# Editing a minibinder against a molybdate-binding protein

The binder covers a patch of strand, helix and loop on the molybdate ABC transporter substrate-binding protein from Thermoactinomycetaceae. On this surface, tryptophan, tyrosine and valine side chains lie alongside polar ones, including lysine, histidine and glutamine.

Target sequence: MIRMFAFFMLLSGLVTGCSPSSGKATLIVSAPASMSDAVSEITRKFEASHPQVDVKVNFGASGSLKQQIEKGAPVDVYLSAGKKEMDALTGKNLILKQTVHSFAGNSLVLIEPKTGSDHLQSLNDLTAPRVKWVAIGEPKFVPAGRYADQALHSFHLWDDLKHKFVFGKDVRQVLTYVEQGQVNAGIVYKTDALTSKKVRIVQTLPENSHQPIQYFVGTVKQTKQAGIAAEYEKFLLSKQSILILHKYGFVTKQQ

Starting binder, 83 residues: MTRAEMKAFLRQKFEAILDPLLAQIHEVDRQIAATGGSGPRADELYIELDRLEREHMGNKITMFDLLMSDDDELLREWVRLMQ

Predicted structure:
Amino acid sequence: MIRMFAFFMLLSGLVTGCSPSSGKATLIVSAPASMSDAVSEITRKFEASHPQVDVKVNFGASGSLKQQIEKGAPVDVYLSAGKKEMDALTGKNLILKQTVHSFAGNSLVLIEPKTGSDHLQSLNDLTAPRVKWVAIGEPKFVPAGRYADQALHSFHLWDDLKHKFVFGKDVRQVLTYVEQGQVNAGIVYKTDALTSKKVRIVQTLPENSHQPIQYFVGTVKQTKQAGIAAEYEKFLLSKQSILILHKYGFVTKQQ
Amino acid sequence: MTRAEMKAFLRQKFEAILDPLLAQIHEVDRQIAATGGSGPRADELYIELDRLEREHMGNKITMFDLLMSDDDELLREWVRLMQ
């Protein structure tokens, strides 16, 4: 009994050197709401391979998350659904420029309620009188809304539709408007549409109708977790994370 | 009234406000175009357009806040107000 207790104490001593909670570092990540499922799975995998790290992810619209960082929120890593938001933070010296990478892409899609009766075929059908309301993200804060703005201008449809718009605070709210049948159509990312059984993809918008949809990662300059932030970025760019992003419908450069 | 019935009633009442506002916006836009887009008459029309656009947007925002609400007491109060 004493010899087994001494052996167990030696083994416990080795395991205790890796004890949870009292030695865990916290990494704070701000990420787009549109990436919530993919980033959550990637983060769980990262934590599994880094047991001394606890990752806390704050999901929201990239413009709103940018404003939080500008106001001094204690964020270590920033994932952006828009180049504009990342460029604004790097231009203010709030993101370490050498850590900025594009890591994913997406497609913009027109959706309608699956149980709806409008039977839309394309963006041009949105001008029809039976289409009263069209949900898009607020272009000022929601990158998907900014891409929708570009696409609708490219099709010469913006002015015809501007009074039909219902602006969502993020792309999740746009999806919800369509899912509940409160609007006739919405414009979201393909990845958002794929999370829902209540919407139908009417059209994938041509890539030349908007700027390339790119997701960016960067480390916040004021981080107190620079080493862990670097490991998280490396993991995000890894083959394992590329496969997870692909699983959720994102486009990756290493395909 | 069920939640769905209250939302259908409120949508109908708000759209009865919104549709005429949109028609007025289009009419003012036509009148601005007829002036060539400048001058004292155009300036008055731009002020009126701005008022109509704000009123249309405000009613649209209120309608969609109610259509997305799960607060039945709020919906019942608005149904009473708009009857």
């Amino acid at each position: 009994m004493i010899r087994m207790f001494a052996f167990f104490m030696l083994l416990s001593g080795l395991v205790t050197g890796c004890s949870p909670s009292s030695g865990k570092a916290t990494l704070i990540v701000s990420a787009p709401a549109s990436m919530s499922d993919a980033v959550s799975e990637i983060t769980r995998k990262f934590e599994a391979s880094h047991p001394q790290v606890d990752v806390k992810v704050n999901f929201g619209a990239s413009g709103s998350l940018k404003q939080q960082i500008e106001k001094g929120a204690p964020v270590d890593v920033y994932l952006s659904a828009g180049k504009k938001e990342m460029d604004a933070l790097t231009g203010k010296n709030l993101i370490l420029k050498q850590t900025v990478h594009s890591f994913a892409g997406n497609s913009l899609v027109l959706i309608e309620p699956k149980t709806g009766s409008d039977h839309l075929q394309s963006l041009n059908d949105l001008t029809a009188p039976r289409v009263k309301w069209v949900a898009i993200g607020e272009p000022k804060f929601v990158p998907a809304g900014r891409y929708a703005d570009q696409a609708l201008h490219s099709f010469h449809l913006w002015d015809d539709l501007k009074h039909k718009f219902v602006f969502g605070k993020d792309v999740r709210q746009v999806l919800t408007y369509v899912e509940q049948g409160q609007v006739n159509a919405g414009i979201v990312y393909k990845t958002d549409a794929l999370t829902s059984k209540k919407v139908r993809i009417v059209q994938t918008l041509p890539e030349n109708s908007h700027q390339p949809i790119q997701y960016f990662v960067g480390t916040v300059k004021q981080t107190k977790q620079a080493g862990i932030a670097a490991e998280y970025e490396k993991f995000l760019l890894s083959k394992q994370s590329i496969l997870i992003l692909h699983k959720y419908g994102f486009v990756t450069k290493q395909q | 009234m069920t939640r769905a019935e209250m939302k259908a009633f409120l949508r109908q009442k708000f759209e009865a406000i919104l549709d005429p506002l949109l028609a007025q916006i289009h009419e003012v836009d036509r009148q601005i175009a007829a002036t060539g887009g400048s001058g004292p008459r155009a300036d008055e029309l731009y002020i009126e357009l701005d008022r109509l656009e704000r009123e249309h947007m405000g009613n649209k925002i209120t309608m969609f806040d109610l259509l997305m609400s799960d607060d039945d007491e709020l919906l019942r109060e608005w149904v009473r107000l708009m009857q």

All structures and binding outcomes here are computed, and none has been measured. Each step edits the parent sequence, meaning the best design so far, and is compared with it.

## Step 1: Ser38 to Glu

Changing the binder's Ser38 to Glu leaves predicted affinity about the same. The position lies in a loop, where neither serine nor glutamate keeps a contact with the target, so the new charge probably has little to act on. The parent sequence keeps Ser38.

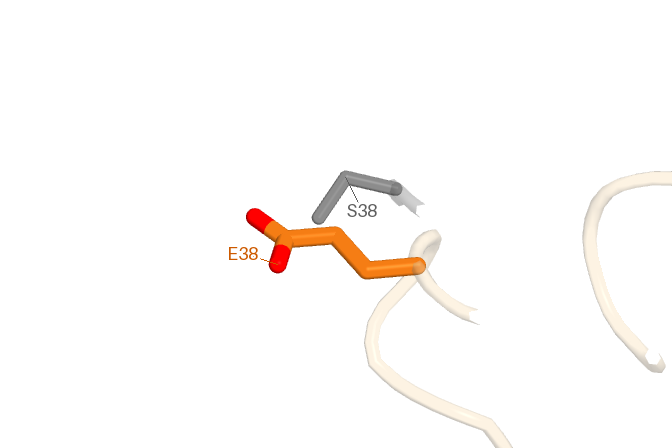
Ser38 to Glu, with the old side chain in gray and the new in orange; target residues, blue in close-ups, are too distant to appear here. Here and below, any dashes link polar atoms that lie close in one sampled model; the text goes by what most predictions agree on, which may be fewer bonds.

## Step 2: Arg11 to Glu

Arg11 to Glu is predicted to reduce binding greatly. From the binder's first helix, arginine hydrogen-bonds to the target's Gln182, including its backbone. With glutamate, no reliable bound arrangement emerges. The shorter, negative side chain cannot donate hydrogen bonds as arginine does, which may explain the loss. Arg11 stays.

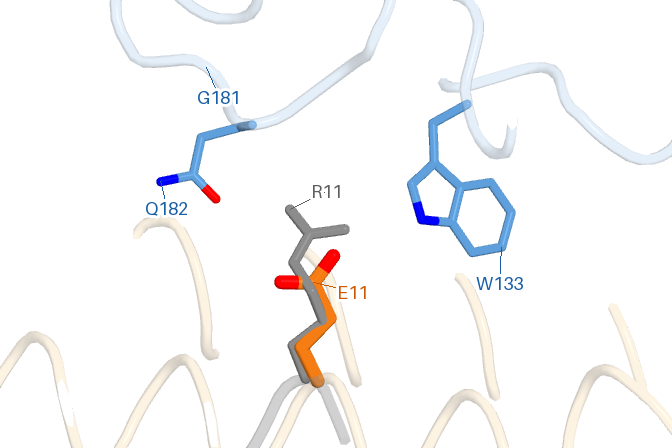
Arg11 to Glu, with the target's Trp133, Gly181 and Gln182.

## Step 3: Met63 to Leu

With Met63 to Leu, the modelled complex seems more tightly bound. Methionine, in the binder's second helix, rests against the target's Trp133, whereas leucine makes no lasting target contact. Elsewhere, the binder's Glu15 gains packing against the target's Lys132. Leucine is less flexible and suits a helix, so it may help settle the binder, although the contacts do not establish this. Leu63 enters the parent sequence.

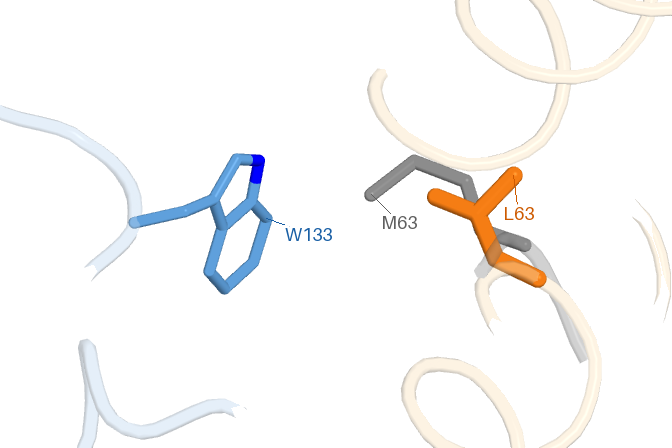
Met63 to Leu, beside the target's Trp133.

## Step 4: Glu53 to Arg

Glu53 to Arg brings a large loss of predicted affinity. This second-helix glutamate hydrogen-bonds to the target's His163, while the arginine variant cannot be placed on the target with confidence. A carboxylate can accept a hydrogen bond from histidine, a role that a longer, positive side chain is unlikely to fill. The edit is dropped.

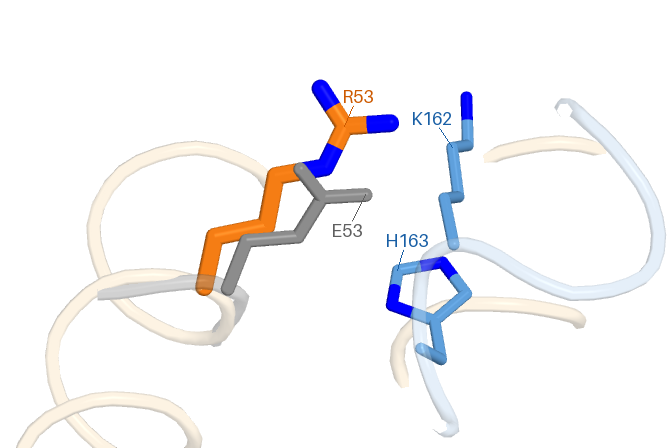
Glu53 to Arg, with the target's Lys162 and His163.

## Step 5: Phe64 to Asp

Following Phe64 to Asp, the target is expected to be bound far more weakly than by the parent sequence. The phenylalanine extends from the second helix to lie among the target's Trp133, Val166, Tyr177, Gln182 and Val183. Aspartate leaves the binding mode uncertain, probably because it removes the ring and puts a charge against a largely nonpolar surface. Phe64 is retained.

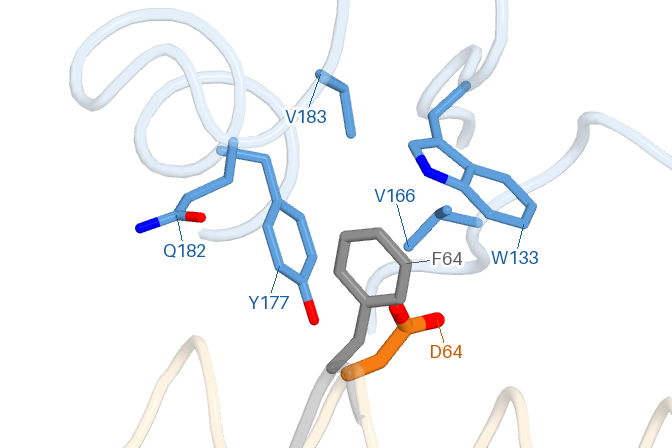
Phe64 to Asp, laid onto the earlier design's pose, with the target's Trp133, Val166, Tyr177, Gln182 and Val183.

## Step 6: Phe64 to Gly

The computed outcome for Phe64 to Gly, relative to the parent sequence, is a large loss. Glycine removes the ring from the same cluster without adding charge, and again no convincing complex forms. Charge alone is therefore unlikely to explain the aspartate result: the packing itself appears necessary. Phe64 stays.

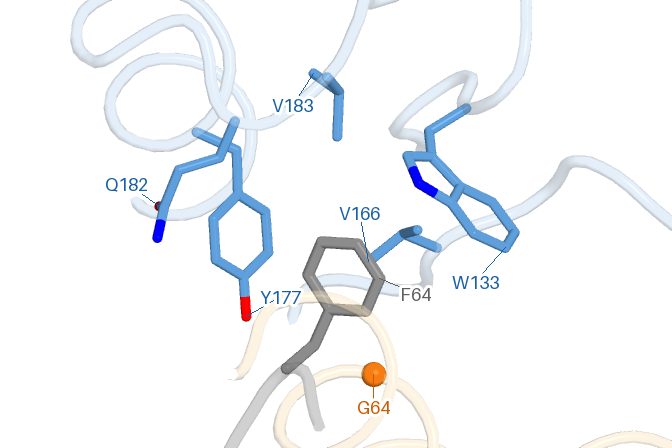
Phe64 to Gly, among the target's Trp133, Val166, Tyr177, Gln182 and Val183.

## Step 7: His56 to Lys

Changing His56 to Lys sharply lowers predicted affinity. This second-helix histidine only grazes the target's His163, yet the lysine variant has no well-defined placement. So slight a contact hardly explains the loss, though a flexible, charged chain may fit poorly where a ring sat. The edit is not kept.

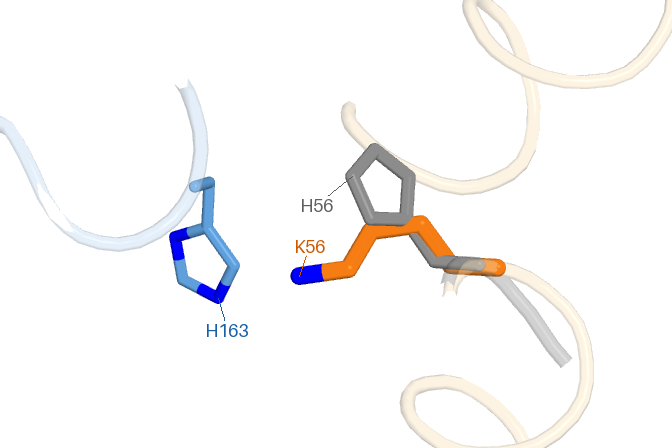
His56 to Lys, laid onto the earlier design's pose, beside the target's His163.

## Step 8: Leu22 to Asp

Leu22 to Asp is predicted to weaken binding severely. Leucine in the first helix lies against the target's His163, and with aspartate the model finds no dependable complex. The likely costs are lost nonpolar contact and the partial burial of a carboxylate that prefers water. Leu22 remains.

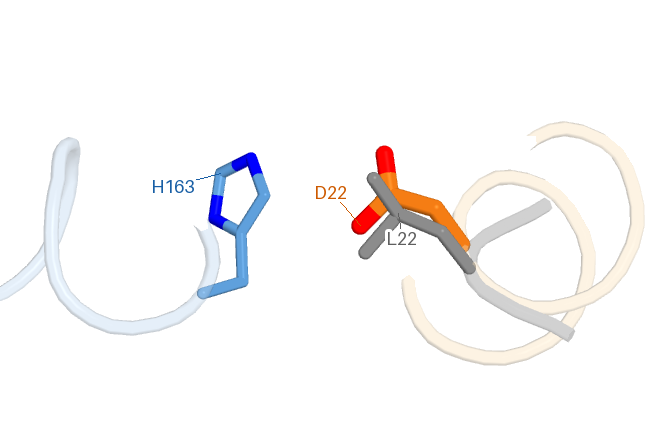
Leu22 to Asp, beside the target's His163.

## Step 9: Arg11 to Leu

With Arg11 to Leu, the modelled complex seems much more loosely bound. In the parent sequence, arginine both presses against the target's Gln182 and hydrogen-bonds to it; leucine gives no trustworthy bound structure. Since a neutral replacement fares badly too, the glutamate result probably reflects more than charge reversal. Arg11 is retained.

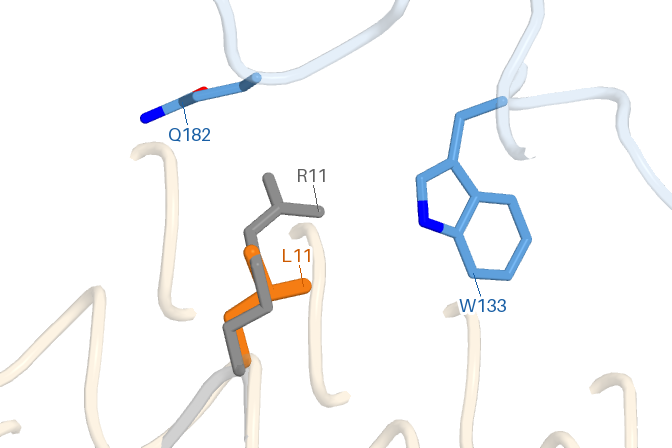
Arg11 to Leu, with the target's Trp133 and Gln182.

## Step 10: Leu67 to Thr

Leu67 to Thr gives roughly equal predicted affinity. Leucine, in the second helix, touches the target's Gln182. The smaller, more polar threonine holds no regular contact, and the binder sits differently on the target. The leucine contact looks dispensable, although the changed pose complicates that reading. The parent sequence keeps Leu67.

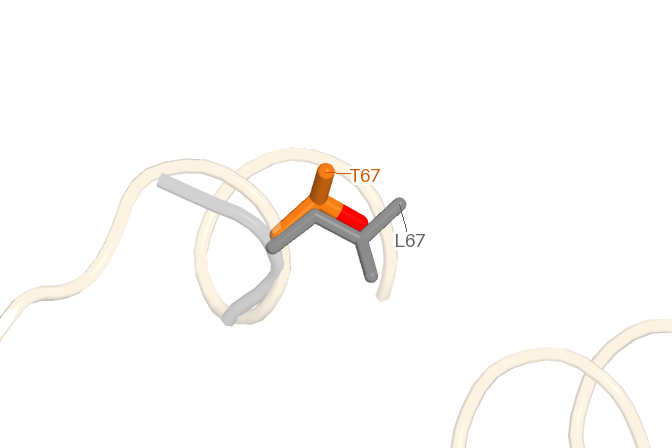
Leu67 to Thr, with the old binder laid onto the new pose and no target residue near enough to draw.

## Step 11: His56 to Phe

Following His56 to Phe, the target is expected to be bound better than by the parent sequence. Where histidine only brushes the target's His163, phenylalanine packs against it. Taken with the lysine result, this suggests that the position favors a ring, and that a larger, nonpolar one fills the space better. Phe56 is carried forward.

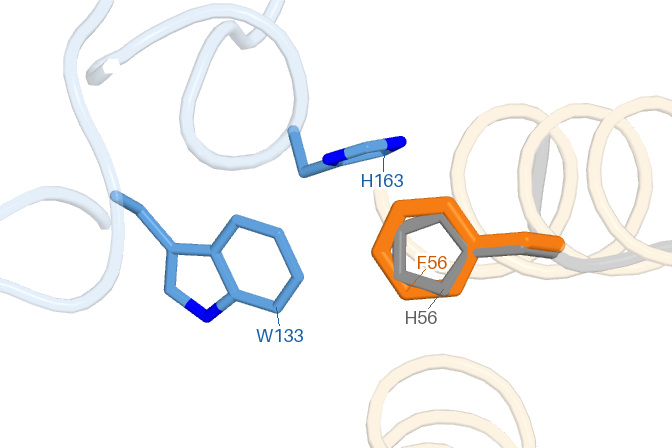
His56 to Phe, with the target's Trp133 and His163.

## Step 12: Met57 to Arg

Against the parent sequence, the computed outcome for Met57 to Arg is a gain. Neither side chain at this second-helix position maintains contact with the target, so the contacts do not explain the improvement. Arg57 joins Leu63 and Phe56 in the parent sequence.

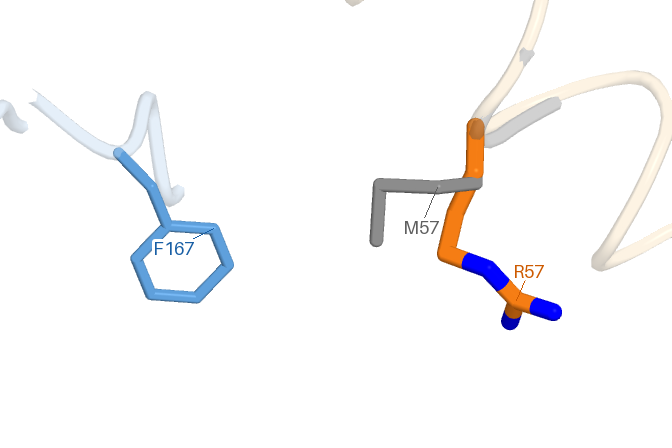
Met57 to Arg, with the target's Phe167.

## Step 13: Tyr46 to Arg

Changing Tyr46 to Arg keeps predicted affinity essentially unchanged. This position is also in the second helix, with no persistent target contact before or after the edit. Adding an arginine therefore does not appear to help everywhere. Tyr46 stays.

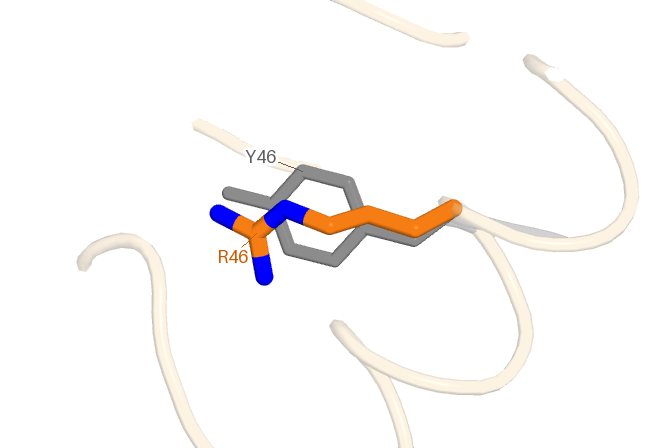
Tyr46 to Arg, with no target residue close enough to show.

## Step 14: Glu15 to Trp

Glu15 to Trp is predicted to reduce binding greatly. From the first helix, glutamate packs against the target's Lys132, forms a salt bridge with it, and hydrogen-bonds to the neighboring Trp133. Tryptophan keeps only the packing.

The binder's Leu63 gains contact with the target's Trp133, but its Leu18, Phe64 and Met68 lose their packing against the target's Trp133, Gln182 and Thr176, respectively. The bulky ring seems both to remove polar anchoring and to disturb the wider fit. Glu15 is retained.

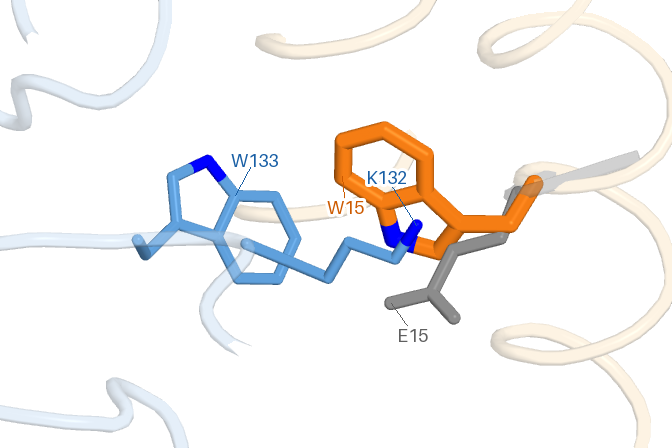
Glu15 to Trp, with the old binder laid onto the new pose, beside the target's Lys132 and Trp133.

## Step 15: Arg11 to Gln

With Arg11 to Gln, the modelled complex seems far more loosely bound. Glutamine keeps none of arginine's contacts with the target's Gln182, and the binder's Glu15 also loses its hold on the target's Lys132 and Trp133. The binder's Lys60, Leu63 and Met68 gain packing against the target's Lys164, Trp133 and Gln182, respectively, without making up the loss.

Glutamine can donate hydrogen bonds, so polarity alone appears insufficient. Glutamate, leucine and glutamine all lack arginine's reach and positive guanidinium group, which may be their shared weakness. Arg11 stays.

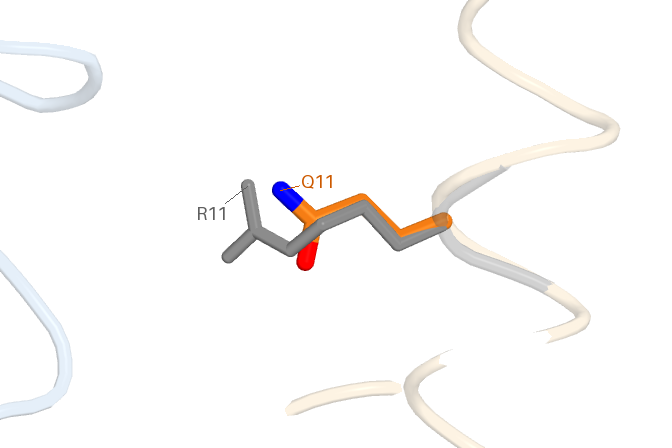
Arg11 to Gln, with the old binder laid onto the new pose and no target residue near enough to draw.

## The design with Met63 to Leu, His56 to Phe and Met57 to Arg

The best design carries these three edits. It is predicted to bind far better than the starting binder, and its interface is modelled with confidence.

Final sequence: MTRAEMKAFLRQKFEAILDPLLAQIHEVDRQIAATGGSGPRADELYIELDRLEREFRGNKITLFDLLMSDDDELLREWVRLMQ

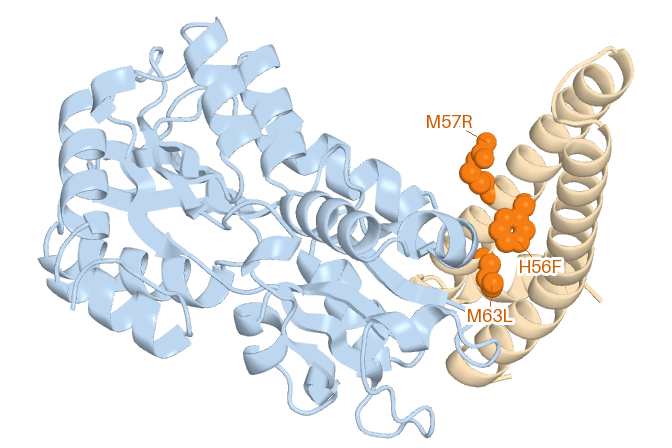
The whole final complex, with the target in pale blue, the binder in pale orange and the side chains that differ from the start as orange spheres.

## What this target wants from a binder

The predictions favor a nonpolar center supported by specific polar contacts. At binder position 64, they favor a large hydrophobic side chain, here phenylalanine, against the target's Trp133, Val166, Tyr177 and Val183. Around the target's His163, they favor leucine at binder position 22, a hydrogen-bonding glutamate at 53 and a nonpolar ring at 56. In the final complex, that ring also reaches the target's Trp133.

On the first helix, the favored polar anchors are Arg11, facing the target's Gln182, and Glu15, facing its Lys132 and Trp133. The binder's Leu18, Asp19, Lys60 and Met68 also make contacts, but no edit tests them. Its Leu63 and Arg57 improve predicted binding without lasting target contacts, so positions beside the interface deserve attention too.

The predictions argue against replacing the binder's Arg11 with shorter side chains, putting aspartate at 22 or 64, removing the side chain at 64, placing positive charge at 53 or 56, and trading the carboxylate at 15 for a bulky ring.